Swapping side chains on a sulfurtransferase minibinder

The target is a rhodanese-related sulfurtransferase from Aerococcaceae.

Target sequence: MEATISIQELYQKTQEGPLNIIDVRSKEEYGEGHIPGSKNLPLNELPKKYTTLSPHEDYYLVCHSSGRSKRAYQFLSKMNYNVTYATTGVPSWPGSLATD

Starting binder: NSNLSPRERRERLIYRYMLGAAEFIREVLQDPEIPEYLKRPMREFLRLVEAGGDPEELLKFGERIIKDVFDWMDRQGQ

Nothing here was measured: every structure and outcome comes from a prediction model.

What happens when the binder takes Asp74 to Trp in helix 3 and Gln78 to Val in its tail? Prediction: modelled affinity falls sharply. Trp74 lies against the target's Ser26, Glu29 and Arg68 but cannot keep aspartate's salt bridge to Arg68, and the backbone hydrogen bond at position 78 moves from Ser65 to Arg68. Binder Phe70 and Met73 also lose touch with target Leu46 and Leu43, respectively, so the new bulk may displace the helix.

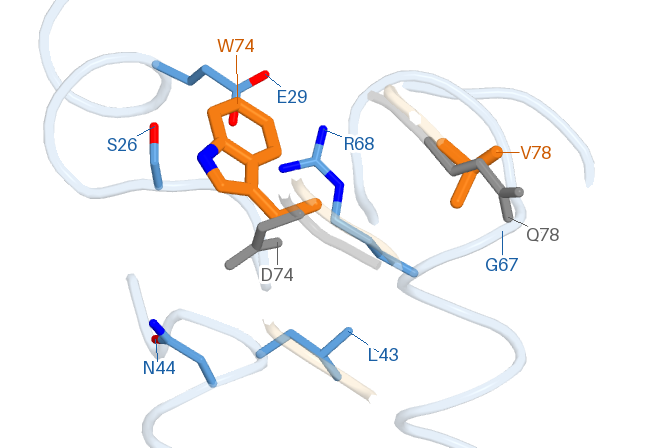
Asp74 to Trp and Gln78 to Val near target Ser26, Glu29 and Arg68, with old side chains gray, new ones orange and target residues blue. Only one of the repeated predictions is pictured each time, with dashes for its possible hydrogen bonds; the text counts only contacts that most of the models share.

How does the binder fare with Tyr17 to Phe in helix 1, Asp31 to Asn in a loop and Phe70 to Asn in helix 3? Prediction: it underperforms badly in silico, with no reliable placement on the target. In the parent sequence, the best design so far, Tyr17 rests on target Tyr50, Asp31 pairs with Arg71, and Phe70 covers Leu43, Asn44, Leu46, Pro47 and Phe75. Small, polar asparagine seems poorly suited to that greasy patch, though the other swaps may contribute.

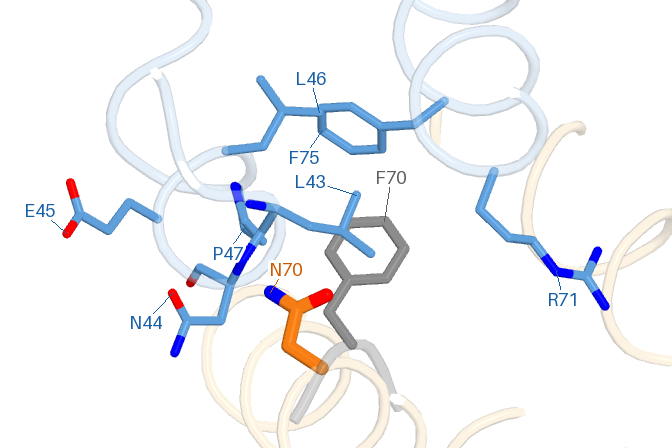
Phe70 to Asn, overlaid on the parent's pose near target Leu43, Pro47 and Phe75.

What about Glu27 to Arg in helix 1, with Glu63 to Asp in helix 3? Prediction: binding is much less likely, by the model, which finds no convincing pose. Glu27 had a hydrogen bond to target Gln74 and a salt bridge to Lys78, while Glu63 touched target Lys48. Arginine would put like charges together, a plausible but unisolated cause.

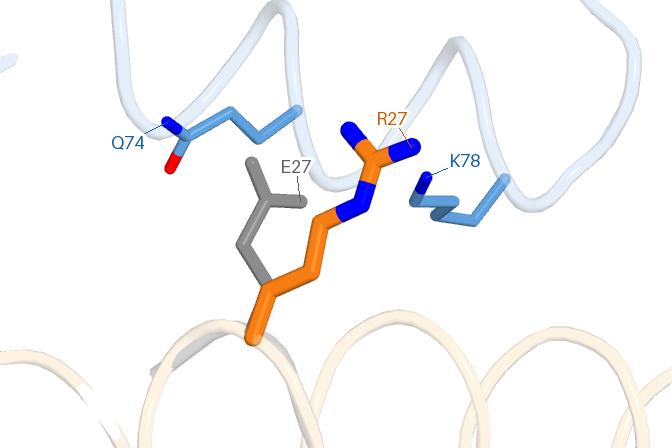
Glu27 to Arg, overlaid on the parent's pose beside target Gln74 and Lys78.

What do Met73 to Tyr and Asp74 to Met, neighbors in helix 3, do? Prediction: the variant outperforms in silico and becomes the parent sequence. Tyr73 gives up methionine's contact with target Leu43 but adds a hydrogen bond to Arg71. Met74 trades the Arg68 salt bridge for packing against the target's Ser26, Leu43, Asn44 and Arg68. A flexible, nonpolar chain may suit this surface, although the swaps cannot be credited separately.

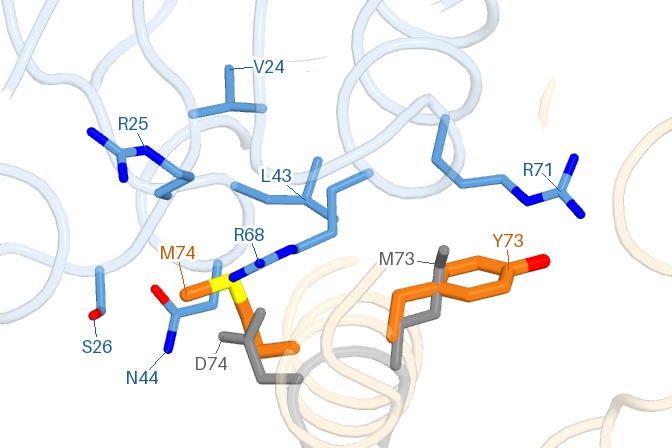
Met73 to Tyr and Asp74 to Met among target Ser26, Leu43, Asn44, Arg68 and Arg71.

How about Tyr17 to Arg, together with Lys60 to Arg and Trp72 to Tyr in helix 3? Prediction: expected affinity rises, and all three swaps carry forward. Arg17 keeps tyrosine's contacts with target Tyr50 and Met79, and its long side chain also hydrogen-bonds to Tyr81. Binder positions 60 and 72 have no lasting target contact before or after. Elsewhere, binder Glu63 gains a hydrogen bond to target Tyr50 and Lys67 meets Pro47, while Phe70 leaves Leu46.

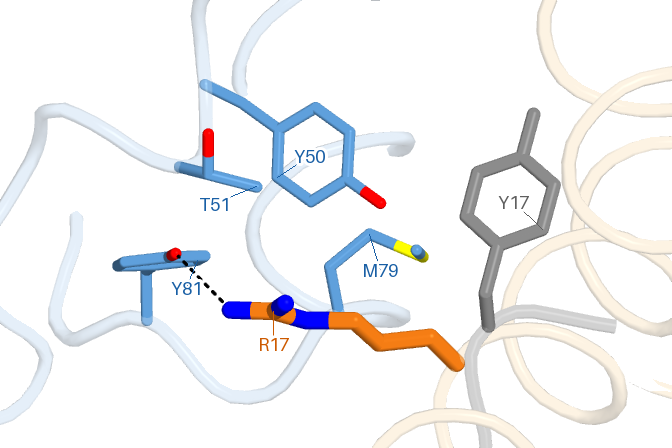
Tyr17 to Arg beside target Tyr50, Met79 and Tyr81.

What if Arg17 to Tyr is paired with Glu63 to Leu? Prediction: the result is far inferior by the score. Tyr17 still touches target Tyr50 but loses Met79 and the bond to Tyr81. Leu63 packs against the target's Tyr50 and Phe75, yet cannot hydrogen-bond to Tyr50 as glutamate did. Losing polar links from both helices together may be the cost.

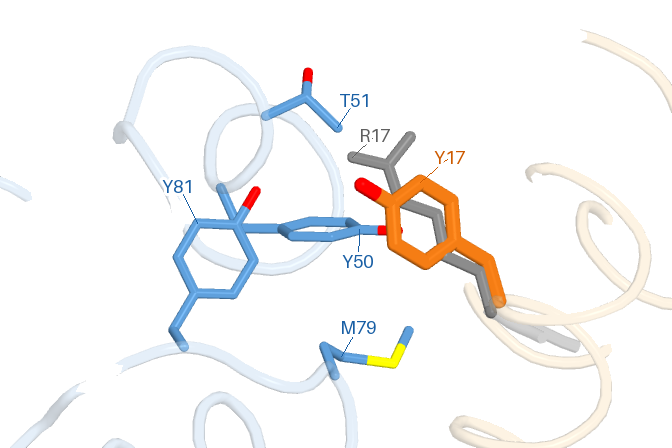
Arg17 to Tyr near target Tyr50, Met79 and Tyr81.

And the same pair, Arg17 to Tyr and Glu63 to Leu, plus Tyr72 to Trp? Prediction: this also underperforms heavily in silico, now without a dependable pose. The side chains that bonded to target Tyr81 and Tyr50 are again gone. Tyr72 had no stable hold on the target, so contacts do not explain any further effect there.

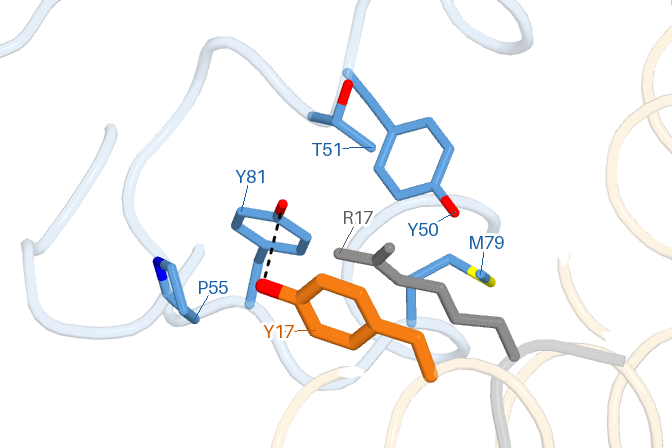
Arg17 to Tyr with target Tyr50, Pro55, Met79 and Tyr81.

How do Arg17 to Leu and Phe70 to Tyr work out? Prediction: they are expected to hurt greatly, leaving the binder's position uncertain. Leucine cannot supply arginine's hydrogen bond to target Tyr81. Tyrosine brings a hydroxyl to the largely nonpolar patch around target Leu43, Pro47 and Phe75, where it might lack room or a partner.

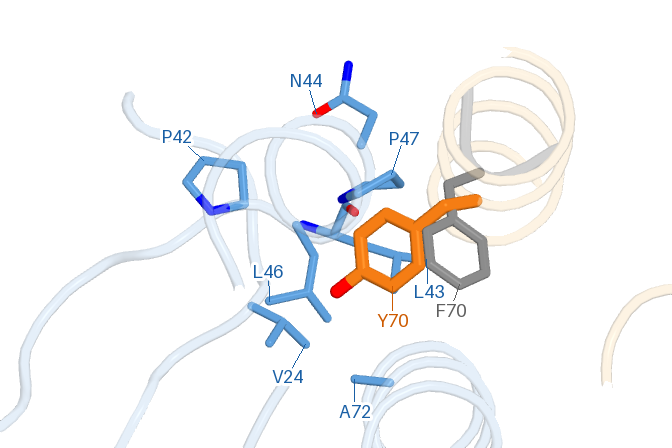
Phe70 to Tyr, overlaid on the parent's pose near target Leu43, Leu46 and Pro47.

What follows from Phe70 to Lys and Gln78 to Ile? Prediction: computed affinity drops steeply, and no trustworthy complex emerges. Lysine replaces the ring on the target's hydrophobic patch with a positive charge near Arg71, which is probably costly. Gln78 bonded to target Ser65 through its backbone, so isoleucine's role is harder to judge.

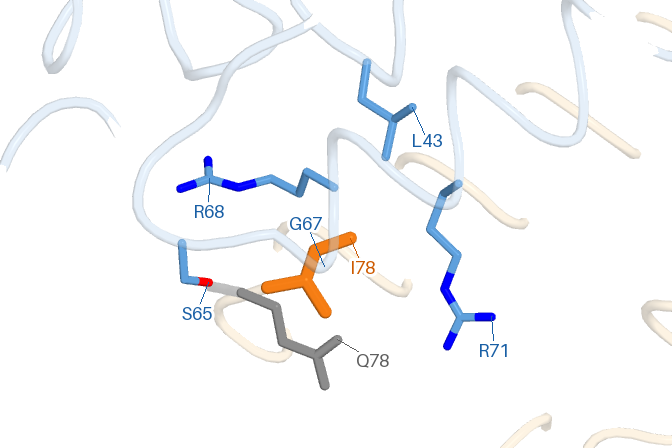
Gln78 to Ile, overlaid on the parent's pose near target Ser65, Gly67 and Arg68.

What about Arg17 to Met and Glu27 to Ser, both in helix 1? Prediction: the variant is about level in silico, and the parent sequence stays. Met17 holds on to target Tyr50 and Met79 without bonding to Tyr81, and Ser27 loses the salt bridge to target Lys78. Neither polar link appears essential here.

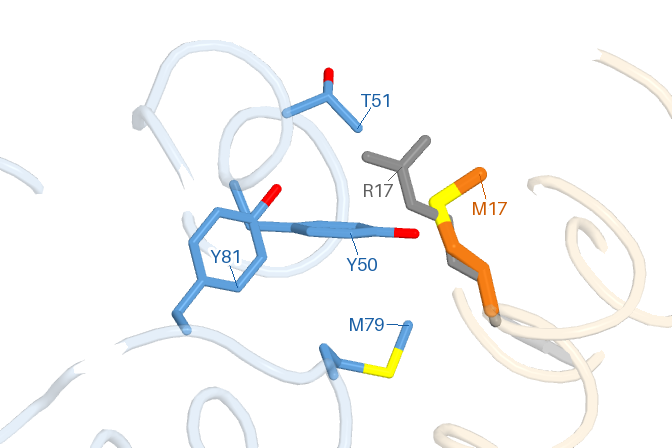
Arg17 to Met beside target Tyr50, Met79 and Tyr81.

How does helix 1 take Arg17 to Lys and Glu23 to Val? Prediction: the binder is far less likely to bind, by the model, and has no settled pose. Lysine keeps the charge near target Tyr50, Met79 and Tyr81 but has a different tip. Valine, which is less comfortable in helices, replaces an acid lying against target Lys78. The contacts cannot say which matters more.

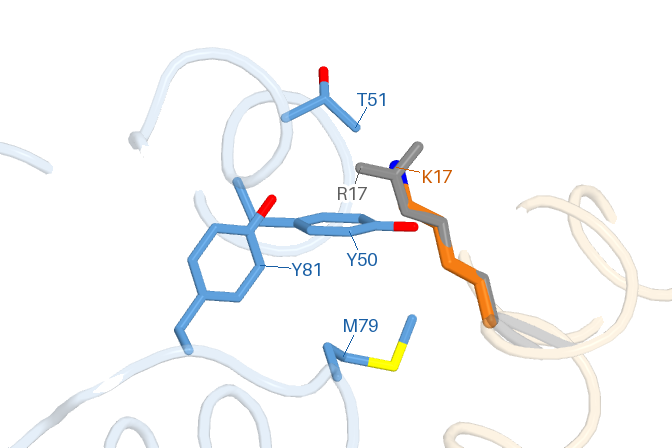
Arg17 to Lys, overlaid on the parent's pose near target Tyr50, Met79 and Tyr81.

What do Leu59 to Ala, Glu63 to Arg and Met74 to Phe do in helix 3? Prediction: modelled affinity falls a long way. Ala59 loses leucine's faint contact with target Tyr50 and Met79, Arg63 leaves Tyr50 for Pro47, and Phe74 keeps Ser26 and Asn44 but misses Leu43. Binder Arg17 also parts from target Tyr50, and Phe70 from Asn44, suggesting a looser fit along the interface.

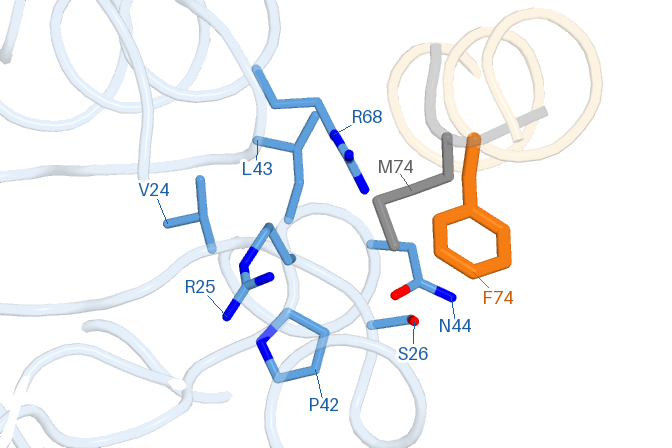
Met74 to Phe near target Ser26, Leu43 and Asn44.

What if Phe24 to Tyr in helix 1 accompanies Phe70 to Leu? Prediction: the score scarcely changes, and neither swap is kept. Tyr24 preserves the ring's contacts with the target's Gln74, Phe75 and Lys78. Leu70 no longer reaches target Arg71 or Phe75 but still covers Leu43, Asn44 and Pro47, so a smaller hydrophobic residue seems adequate.

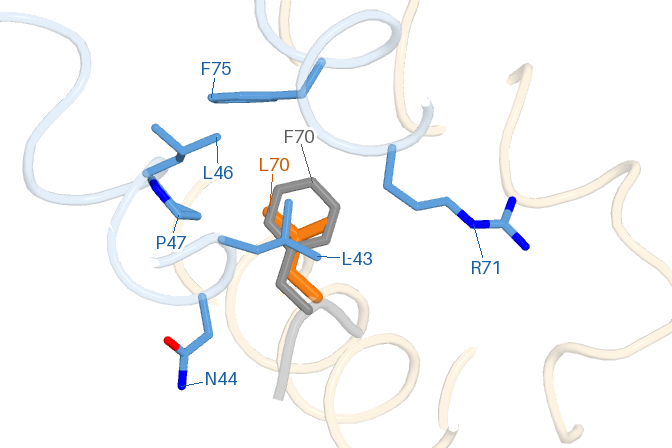
Phe70 to Leu against target Leu43, Asn44, Pro47 and Phe75.

How about Lys67 to Gln in helix 3, with Gln78 to Tyr? Prediction: expected affinity holds roughly steady, leaving the parent sequence in place. Gln67 stays on target Pro47 and adds a hydrogen bond to the Asn44 backbone, while Phe70 regains Leu46. Tyr78 loses the bond to target Ser65 and only grazes Arg68. Gains and losses may cancel.

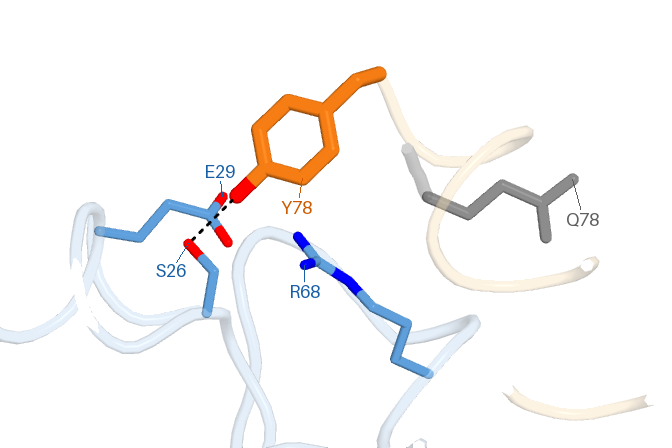
Gln78 to Tyr near target Ser26, Glu29 and Arg68, with the old binder overlaid on the new pose.

What comes of Glu63 to Leu with Tyr73 to Ala? Prediction: the variant is superior by the score and becomes the parent sequence. Leu63 exchanges the hydrogen bond to target Tyr50 for nonpolar contact spanning Pro47, Tyr50 and Phe75. Ala73 gives up target Arg71 and just brushes Leu43 and Arg68, while the binder's Gly77 backbone now bonds to Arg68 and Glu27 meets Gln74. Leu63 appeared earlier alongside Tyr17 and Tyr73, so its value may depend on keeping Arg17, shrinking position 73, or both.

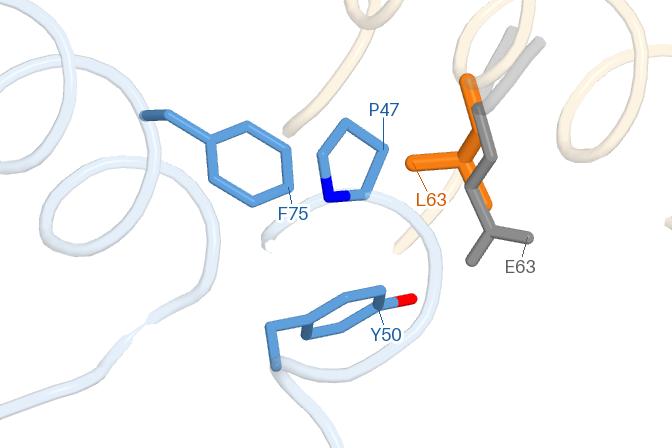
Glu63 to Leu against target Pro47, Tyr50 and Phe75.

What about Glu27 to Asp, Phe70 to Leu and, in the tail, Gly77 to Ala? Prediction: the variant performs comparably in silico and is not adopted. Asp27 keeps the salt bridge to target Lys78, and Leu70 again covers Leu43, Asn44 and Pro47. Ala77 touches target Arg68 instead of hydrogen-bonding to it, Gln78 releases Ser65, and Ile66 leaves Pro47. The contacts do not explain why these losses cost so little.

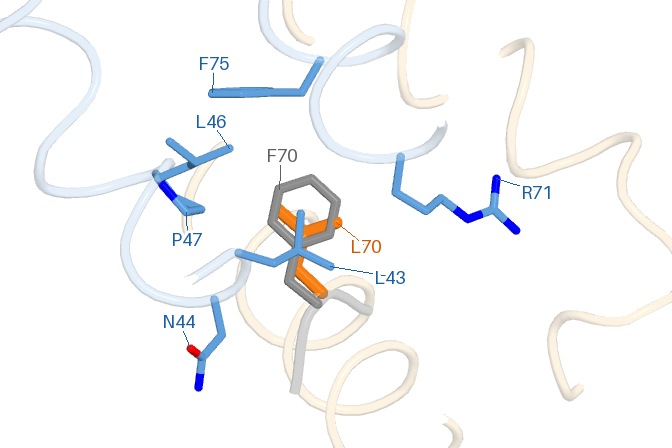
Phe70 to Leu near target Leu43, Leu46, Pro47 and Phe75.

How do Leu63 to Tyr and Gln78 to Glu compare? Prediction: binding is about as likely, by the model, so the parent sequence stands. Tyr63 hydrogen-bonds to target Tyr50 but loses Phe75, and the Glu78 backbone extends its bonding from target Ser65 to Ser66 and Gly67. Binder Arg17 and Lys67 slip off target Tyr50 and Pro47, respectively, perhaps offsetting the additions.

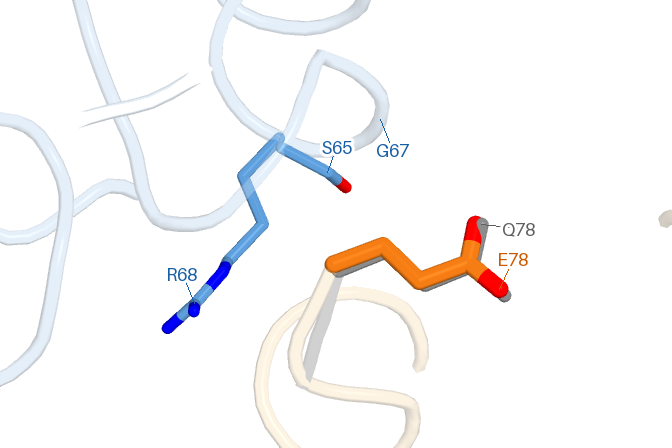
Gln78 to Glu beside target Ser65, Gly67 and Arg68.

What happens with Gly20 to Glu, Ala21 to Asn and Glu27 to Thr in helix 1? Prediction: they are expected to hurt severely, and the model cannot place the binder reliably. Gly20 and Ala21 lightly touched target Met79, so larger polar residues may crowd it. Threonine removes the salt bridge to target Lys78, though the variant with Ser27 tolerated that loss.

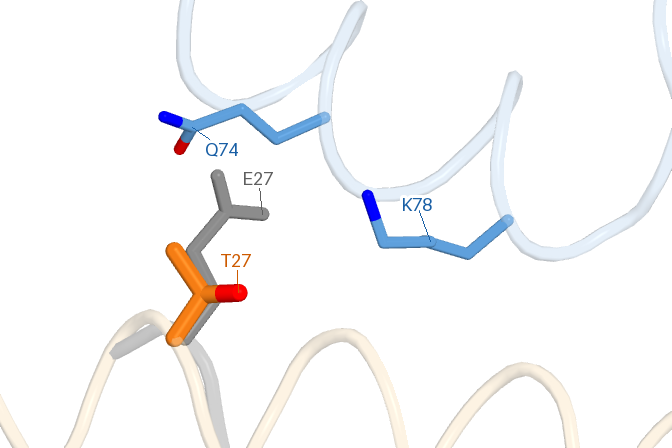
Glu27 to Thr, overlaid on the parent's pose beside target Gln74 and Lys78.

What do Glu23 to Asp and Met74 to Tyr bring? Prediction: computed affinity falls. Asp23 still touches target Lys78, but Tyr74, like Phe74 before it, keeps Ser26 and Asn44 while missing Leu43. Binder Glu27 loses its salt bridge, Phe70 its contact with target Asn44, and Gly77 its bond to Arg68. A rigid ring may fit here less well than methionine.

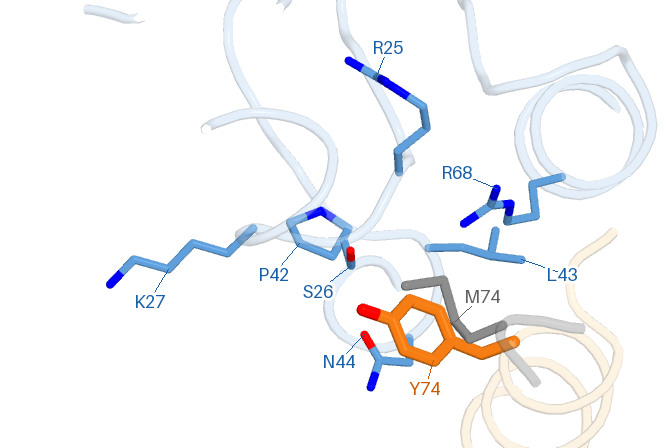
Met74 to Tyr near target Ser26, Leu43, Asn44 and Arg68.

The best design overall carries Tyr17 to Arg, Lys60 to Arg, Glu63 to Leu, Trp72 to Tyr, Met73 to Ala and Asp74 to Met. It far outperforms the starting binder in silico, with a confidently modelled interface.

Final binder: NSNLSPRERRERLIYRRMLGAAEFIREVLQDPEIPEYLKRPMREFLRLVEAGGDPEELLRFGLRIIKDVFDYAMRQGQ

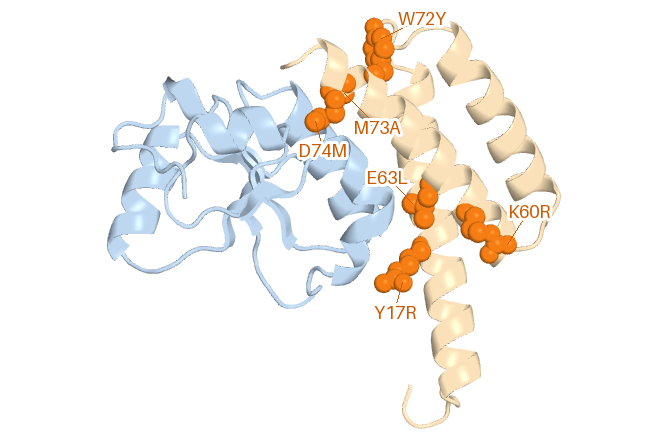
The final complex, with the target pale blue, the binder pale orange and side chains changed from the start as orange spheres.

The predictions favor a hydrophobic helix 3 face over the target's Leu43, Pro47, Tyr50 and Phe75. That means Phe or Leu at binder position 70, backed by Ile66 and by Leu or Tyr at 63, with flexible Met at 74 reaching Leu43. Alanine suffices at 73. On helix 1, they favor Arg or Met at 17 against target Tyr50 and Met79, and an aromatic ring at 24 on Phe75.

At the edges, the best design sets Glu23 and Glu27 beside target Lys78, pairs Asp31 with Arg71, and hydrogen-bonds Asp71 to Asn44 and its tail backbone to Ser65 and Arg68. Some of these links can go at little predicted cost. Although every swap was tried in combination, the predictions argue against polar or charged residues at 70, rings at 74, arginine at 27 or 63, and larger polar side chains at 20 and 21.